The target is the middle component of a three-component ABC system from Hymenobacter. The site is a mostly helical surface with adjoining loops and a little strand, where hydrophobic side chains lie among polar and acidic ones.

Target sequence: MAQPNDKYLFNNTAIGLVGILSTLQKSNGIDIANFLLISPLLLHAETLKFLRTPNVRIRSIEEFLVKSPKTFINFPDRYESLLSMSFNCLTIAIEAGYLILNNNFVYPTEKLLKYKFHSKLGLRANELTKAAAKLAHLLAANSNTLYLNLRINL

The starting design is a 68-residue minibinder that meets this site with its first and second helices.

Starting sequence: MATKEEVIKRIKKLRKQFDKSVKEVLKLLRRGASKEEIGKRIRKLVKIRQRELKSERELIKIIEKEAQ

Modelled complex:
């Protein structure tokens, strides 16, 4: 039986790509600072569970913090620990033609906009795609405001 | 033209440069640097990773020729 560490390491990059690409597919472009928030939000189990739930409506990160403050206690550590993976995913996605980096924004390409995430990608990938539109909406906010609320500069 | 060992050494050097660049971006974020300054550093970081990926493709071609 494969060890969880080997599966987890490979799954981090592949799952990170699904989370990032599905979120970007639902956006008109994301500020590069907000792009870095995708993985630490989506790859956290409690955050993903909250975002993928159909009956939960959250209009802002501020509202999310009020409704589920415990999910954000160690957010700065999660953000830092996932920076390298986020940059790896960004580079791979650019090389594969799914994203472009223009000035200070990351944009989906037509290749990504036409891409269809199938349920055959596995359970965890399907959960990420269900959360993606809500996350894209939350990350449309001003990056200075988001970073302040998430305590990343702490 | 480049040897297998030269390509491996280049890949290792580029991976170290990538790690250093990630730390530099983190420092910029922590001190509240401008979006323009952060974006410039991230574009540099992406270029470093792109060069490393190019070198990895070059290494694969060398290994494939040796397996002939």
């Amino acid at each position: 039986m494969a060890q969880p560490n080997d599966k987890y390491l490979f799954n981090n990059t592949a799952i990170g790509l699904v989370g990032i690409l599905s979120t970007l597919q639902k956006s008109n472009g994301i500020d590069i600072a907000n792009f870095l928030l995708i993985s630490p939000l989506l790859l956290h189990a409690e955050t993903l569970k909250f975002l993928r739930t159909p009956n939960v409506r959250i209009r802002s990160i501020e509202e999310f913090l009020v409704k589920s403050p415990k999910t954000f206690i160690n957010f700065p550590d999660r953000y830092e620990s996932l920076l390298s993976m986020s940059f790896n995913c960004l580079t791979i996605a650019i090389e594969a033609g799914y994203l472009i980096l223009n000035n200070n924004f990351v944009y989906p390409t037509e290749k990504l906009l036409k891409y269809k995430f199938h349920s055959k990608l596995g359970l965890r990938a399907n959960e990420l795609t269900k959360a993606a539109a809500k996350l894209a909406h939350l990350l449309a906010a001003n990056s200075n405001t988001l970073y302040l609320n998430l305590r990343i500069n702490l | 033209m480049a040897t297998k060992e030269e390509v491996i050494k280049r890949i290792k050097k580029l991976r170290k440069q990538f790690d250093k660049s990630v730390k530099e971006v983190l420092k910029l974020l922590r001190r509240g640097a401008s979006k323009e300054e952060i974006g410039k550093r991230i574009r540099k970081l992406v270029k470093i990773r792109q060069r490393e990926l190019k070198s990895e493709r070059e290494l694969i071609k060398i290994i494939e020729k040796e397996a002939q």

Every structure and outcome described here is computed, and none is measured. Each candidate makes one change to the parent, meaning the best design so far, and is compared with it.

## Candidate 1: L29W

Q: Leu29, on the binder's first helix, rests against the target's Tyr79 and Tyr147. How does L29W fare among these aromatic neighbours?

A: It ranks far worse, and the binder cannot be placed on the target with confidence. Tryptophan is probably too bulky for the space that leucine fills.

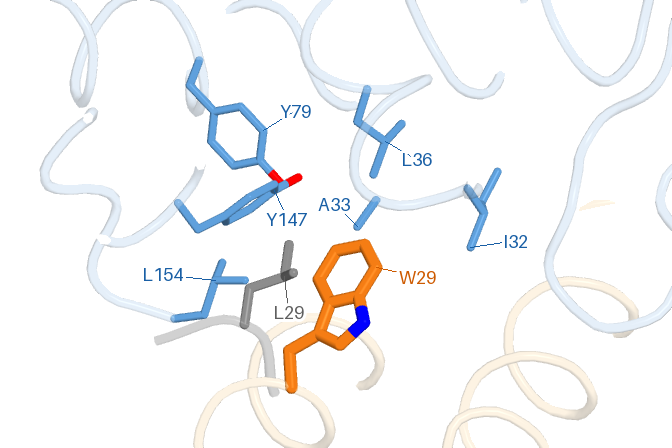
L29W, with the old side chain in gray, the new one in orange, and target residues including Tyr79, Tyr147 and Leu154 in blue. Dashes in these pictures mark polar contacts in a single prediction; the description keeps to bonds found in a majority of the models.

## Candidate 2: L26T

Q: A turn earlier, binder Leu26 lies against target Glu80 and Leu83. What does L26T do?

A: Predicted binding is weaker. Threonine only grazes those residues, probably because it is too short. New contacts elsewhere, including binder Arg30 with target Leu154, do not compensate, so leucine stays.

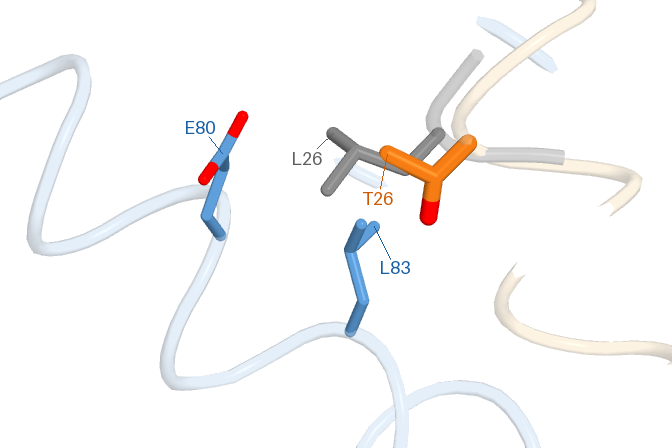
L26T beside target Glu80 and Leu83.

## Candidate 3: F18T

Q: Phe18, also on the first helix, meets the ring of target Phe87. What happens when F18T puts a small polar side chain there?

A: Predicted binding is greatly reduced, and no reliable bound arrangement emerges. The contact between the rings may help anchor the binder.

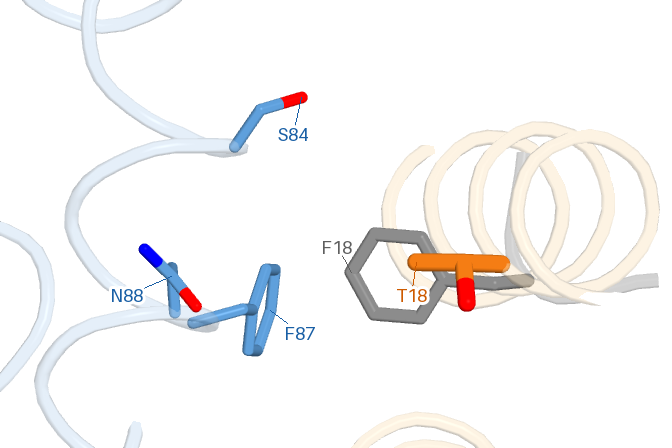
F18T near target Ser84, Phe87 and Asn88.

## Candidate 4: G39N

Q: Gly39, on the binder's second helix, just brushes target Asn104. What comes of giving it a side chain with G39N?

A: The candidate ranks far worse, and its position on the target is uncertain. Glycine may allow a close approach to the target's loop that asparagine obstructs.

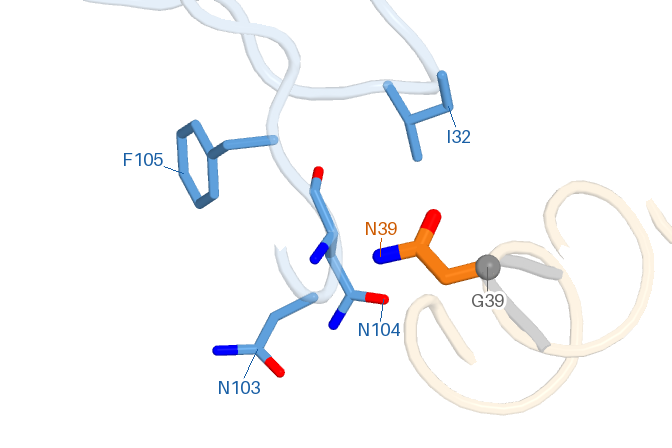
G39N laid onto the parent's pose, with target Ile32, Asn103, Asn104 and Phe105.

## Candidate 5: L53K

Q: Further along the second helix, Leu53 lightly touches target Thr91 and Glu95. How does L53K, a positive charge near that glutamate, affect the design?

A: The modelled interaction gets much weaker. There is no dependable structure to explain why, but a nearby opposite charge is evidently no guarantee of a gain. The starting design remains the parent.

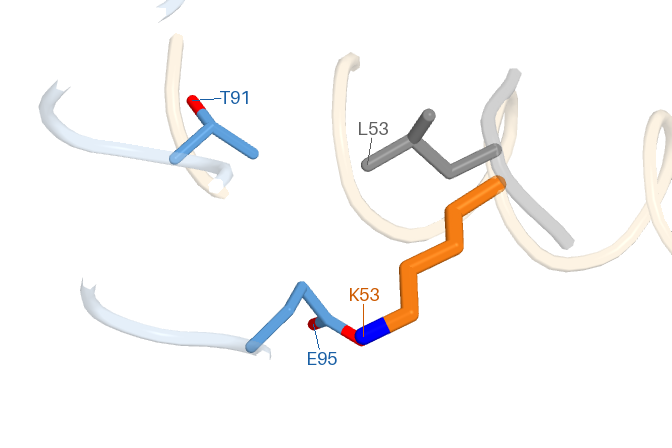
L53K laid onto the parent's pose, with target Thr91 and Glu95.

## Candidate 6: L45T

Q: Leu45 reaches from the binder's second helix to target Phe87. What follows when L45T makes it smaller and more polar?

A: Predicted binding is improved, and this candidate becomes the parent. Thr45 still touches Phe87, while binder Arg43 gains a hydrogen bond to target Asn104 and binder Gln50 meets target Thr91. The smaller side chain may let the helix settle more comfortably against the target.

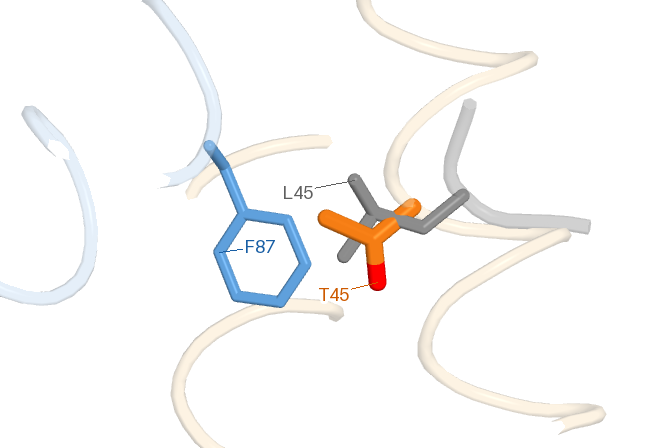
L45T beside target Phe87.

## Candidate 7: L53Y

Q: In this parent, Leu53 skims target Thr91, Ile92 and Glu95. What does the aromatic change L53Y do?

A: Predicted affinity is higher, so Tyr53 is carried forward with Thr45. It lies against target Thr91 and Glu95, and its broad ring probably covers surface that leucine hardly reaches. Other contacts shift: binder Val46 trades target Leu90 for Leu101, and binder Val25 and Gln50 lose their packing against target Phe87 and Thr91, respectively.

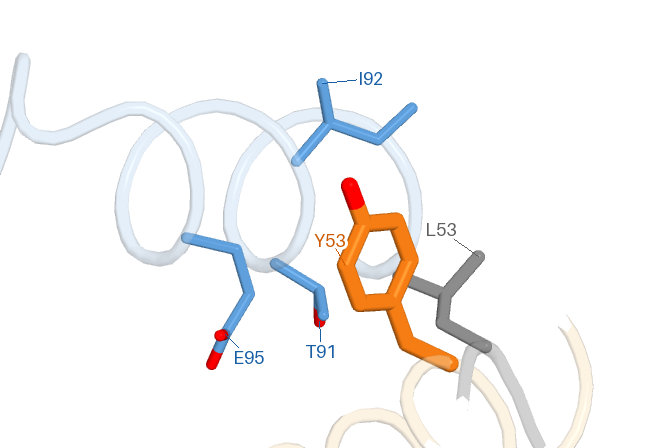
L53Y with target Thr91, Ile92 and Glu95.

## Candidate 8: R43N

Q: Arg43, on the second helix, forms a hydrogen bond with target Asn104. How does R43N, shorter and neutral, compare?

A: It ranks worse. Asn43 keeps the hydrogen bond, although binder Leu26 loses contact with target Tyr79. The local contacts do not explain the decline, and arginine stays.

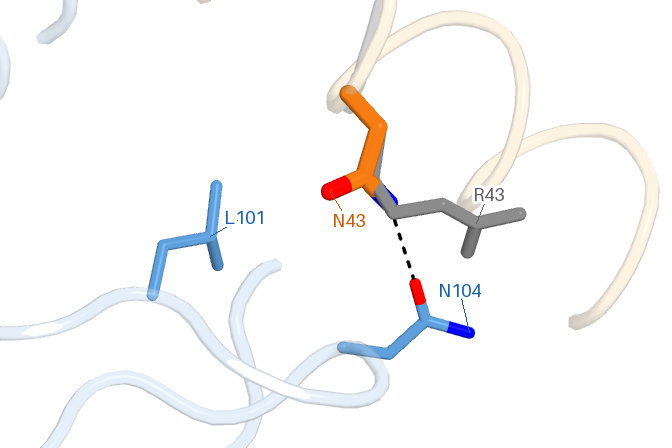
R43N near target Leu101 and Asn104.

## Candidate 9: F18Q

Q: Binder Phe18 now sits against target Ser84 as well as Phe87. What is the effect of F18Q, which supplies a flexible amide side chain?

A: Predicted binding is much weaker. Gln18 scarcely reaches Phe87. Binder Val25 gains contact with that ring, but binder Val46 loses it along with target Leu101, and binder Ile42 parts from target Leu36. Removing phenylalanine seems to loosen the surrounding hydrophobic cluster.

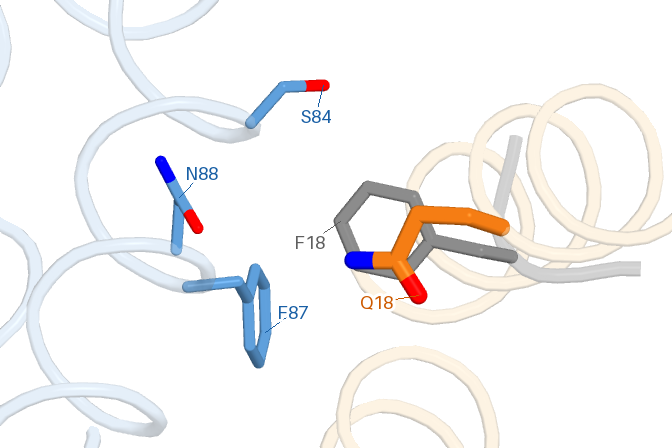
F18Q with target Ser84, Phe87 and Asn88.

## Candidate 10: T45L

Q: Binder Thr45 touches target Phe87. With Tyr53 in place, what happens when T45L restores the original leucine?

A: The design ranks far worse and has no trustworthy bound position. The starting design accommodates leucine, so the fit adopted with Tyr53 may depend on the smaller residue here.

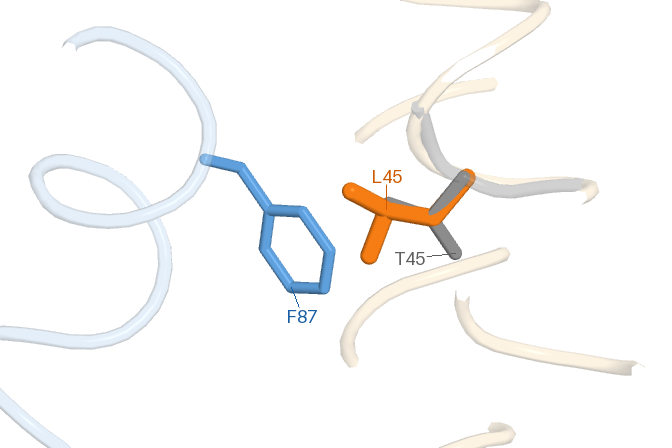
T45L laid onto the parent's pose, beside target Phe87.

## Candidate 11: F18N

Q: F18N puts a short amide where binder Phe18 meets target Ser84 and Phe87. How does it fare?

A: Predicted affinity is far lower. Asn18 makes no consistent contact with the target, and is probably both too short and too polar to stand in for the ring.

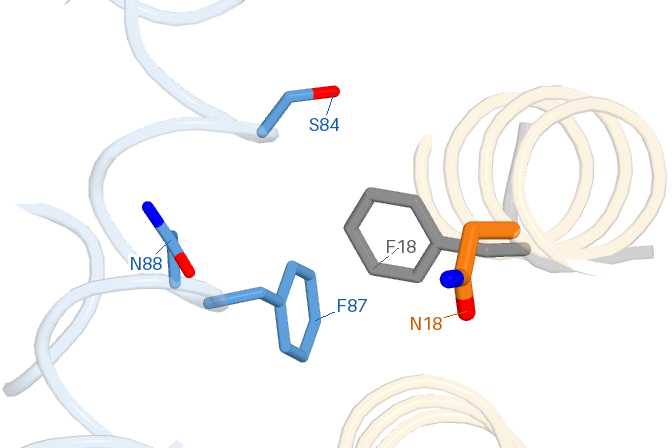
F18N near target Ser84, Phe87 and Asn88.

## Candidate 12: Q50E

Q: Gln50, on the second helix, forms a hydrogen bond with target Glu95. What does Q50E do, keeping the shape but turning the amide into an acid?

A: The modelled interaction gets much weaker. Glu50 places a negative charge near Glu95, so repulsion likely replaces the hydrogen bond. New contacts from binder Leu26, Leu29 and Arg30 to target Leu154 do not offset the loss.

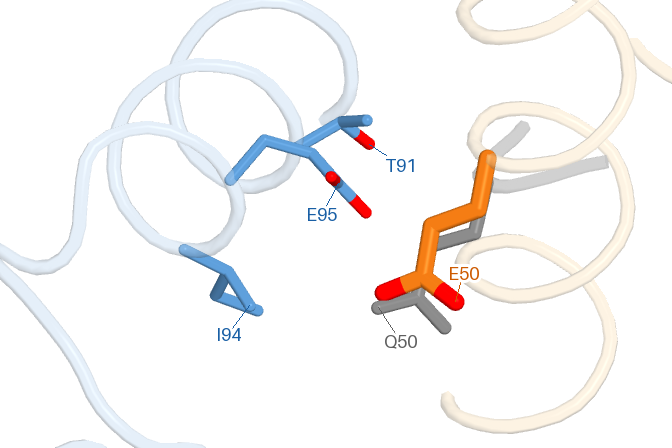
Q50E with target Thr91, Ile94 and Glu95.

## Candidate 13: K35Y

Q: Early in the second helix, Lys35 makes a salt bridge with target Asp31 and a hydrogen bond to target Ser143. What results from K35Y?

A: Predicted binding is essentially unchanged. Tyr35 forms a hydrogen bond with Asp31 and rests against both target residues, which may balance the lost salt bridge. The parent keeps lysine.

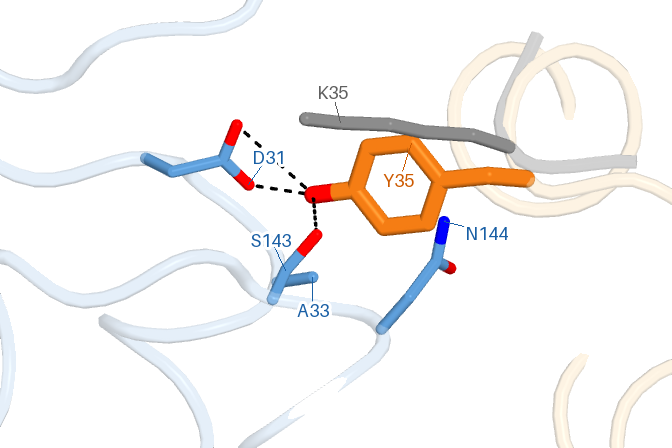
K35Y among target Asp31, Ala33, Ser143 and Asn144.

## Candidate 14: Q50F

Q: Q50F exchanges binder Gln50, with its hydrogen bond to target Glu95, for a nonpolar ring. How does the design respond?

A: It ranks far worse. Phe50 lies against target Thr91 and Glu95 but cannot supply the hydrogen bond. Together with Q50E, this suggests that the position needs a hydrogen bond donor facing the glutamate.

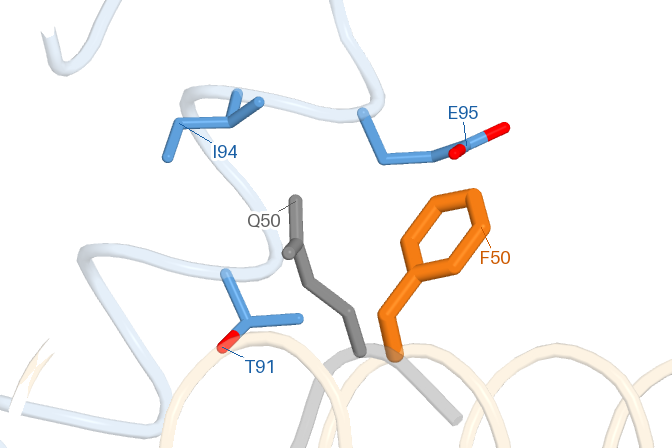
Q50F beside target Thr91, Ile94 and Glu95.

## Candidate 15: Y53P

Q: Binder Tyr53 lies across target Thr91 and Glu95. What happens with Y53P?

A: Predicted binding is sharply reduced, leaving the binder's placement unresolved. Proline removes the aromatic surface and lacks the backbone amide hydrogen used in helical bonding, so it may also distort the second helix.

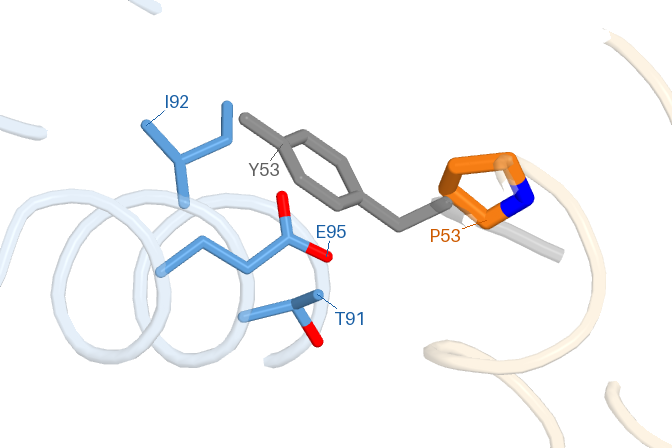
Y53P near target Thr91, Ile92 and Glu95.

## Candidate 16: K54R

Q: Lys54, on the second helix, has no lasting contact with the target. What does K54R do, given that it keeps the positive charge?

A: The modelled interaction gets stronger, and Arg54 joins Thr45 and Tyr53 in the parent. It rests against target Glu95 and forms a salt bridge with it. Arginine's longer reach and broad charged tip probably allow a pairing that lysine does not sustain.

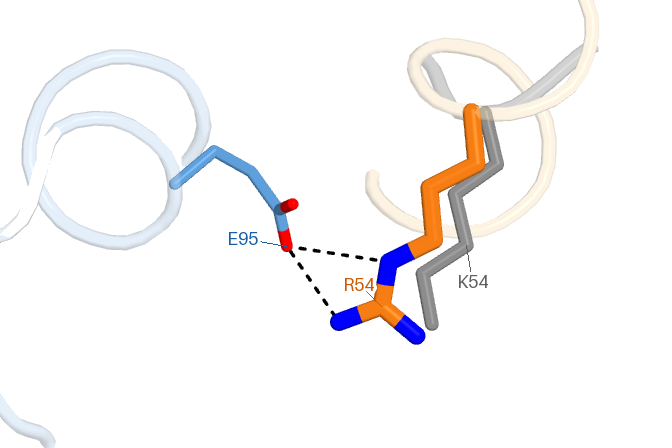
K54R beside target Glu95.

## Candidate 17: T45L

Q: Binder Thr45 still touches target Phe87. How does T45L fare now that Arg54 is present?

A: Again it ranks far worse, without a reliable bound arrangement. The added salt bridge apparently does not relieve the need for a smaller side chain here, and threonine stays.

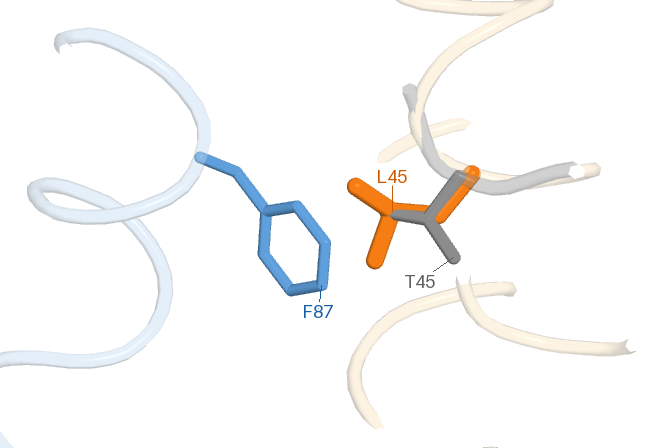
T45L laid onto the parent's pose, with target Phe87.

## Candidate 18: F18L

Q: Binder Phe18 contacts target Ser84 and Phe87. What is the result of F18L, which keeps the position hydrophobic?

A: Predicted affinity is much lower. Leu18 finds no stable contact with the target. Hydrophobic character alone seems insufficient, which points to the reach and flat shape of phenylalanine.

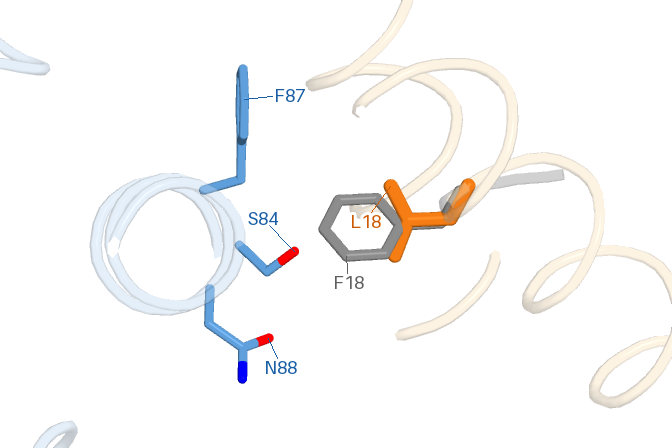
F18L with target Ser84, Phe87 and Asn88.

## Candidate 19: Y53R

Q: Binder Tyr53 rests on target Thr91 and Glu95. What happens when Y53R offers that glutamate another arginine?

A: Predicted binding is far weaker. Arg53 does form a salt bridge with Glu95, but the packing against Thr91 disappears. So do the hydrogen bonds from binder Gln50 to target Glu95 and from binder Lys35 to target Ser143, while hydrophobic contacts rearrange. As with lysine here, charge seems a poor substitute for the fit of a ring.

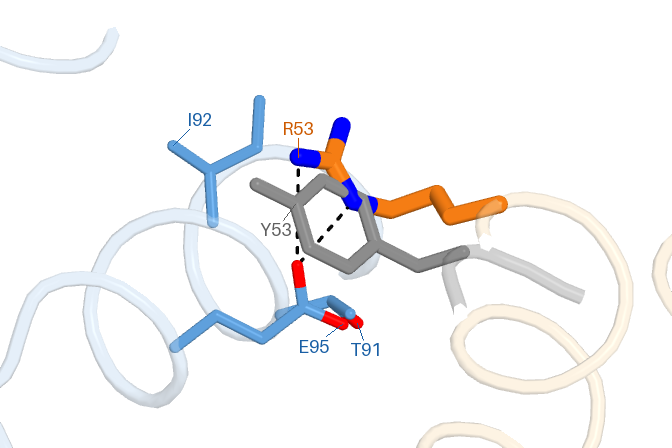
Y53R near target Thr91, Ile92 and Glu95.

## The resulting design

The best design overall is candidate 16, which carries L45T, L53Y and K54R. It ranks far better than the starting design, and its interface is predicted with confidence.

Final sequence: MATKEEVIKRIKKLRKQFDKSVKEVLKLLRRGASKEEIGKRIRKTVKIRQREYRSERELIKIIEKEAQ

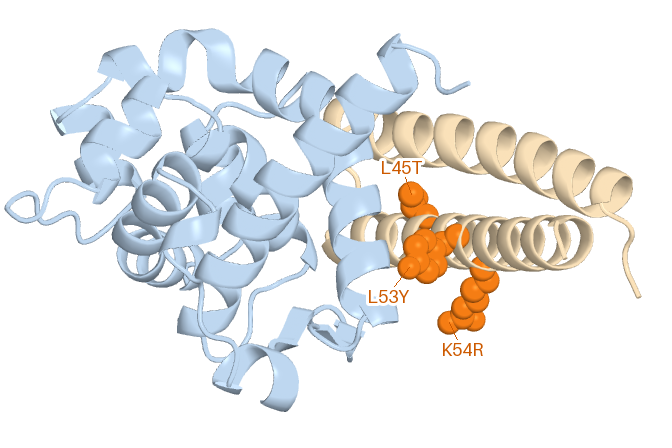
The whole final complex, with the target in pale blue, the binder in pale orange, and the side chains changed by L45T, L53Y and K54R as orange spheres.

## What this target wants

The predictions favor a hydrophobic centre around target Phe87, supplied by binder Phe18, Val22, Ile42 and Val46, with the compact Thr45 alongside. Position 18 appears to need its aromatic ring, since threonine, glutamine, asparagine and leucine all rank far worse. At position 45, threonine is consistently preferred to leucine. Binder Leu26 and Leu29 extend the packing toward target Tyr79, Leu83 and Tyr147, and leucine is favored over threonine at 26 and over tryptophan at 29.

Around target Glu95, the predictions favor a different role at each binder position: a hydrogen bond from Gln50, a ring from Tyr53 that also covers target Thr91, and a salt bridge from Arg54. They disfavor glutamate or phenylalanine at 50, and a positive charge or proline at 53.

Near target Asn104, they favor keeping binder Gly39 and Arg43 over asparagine at either position. Binder Arg30 pairs with target Glu80, though no change tests its importance. Binder position 35 offers some freedom, as lysine and tyrosine both engage target Asp31 with similar predicted binding.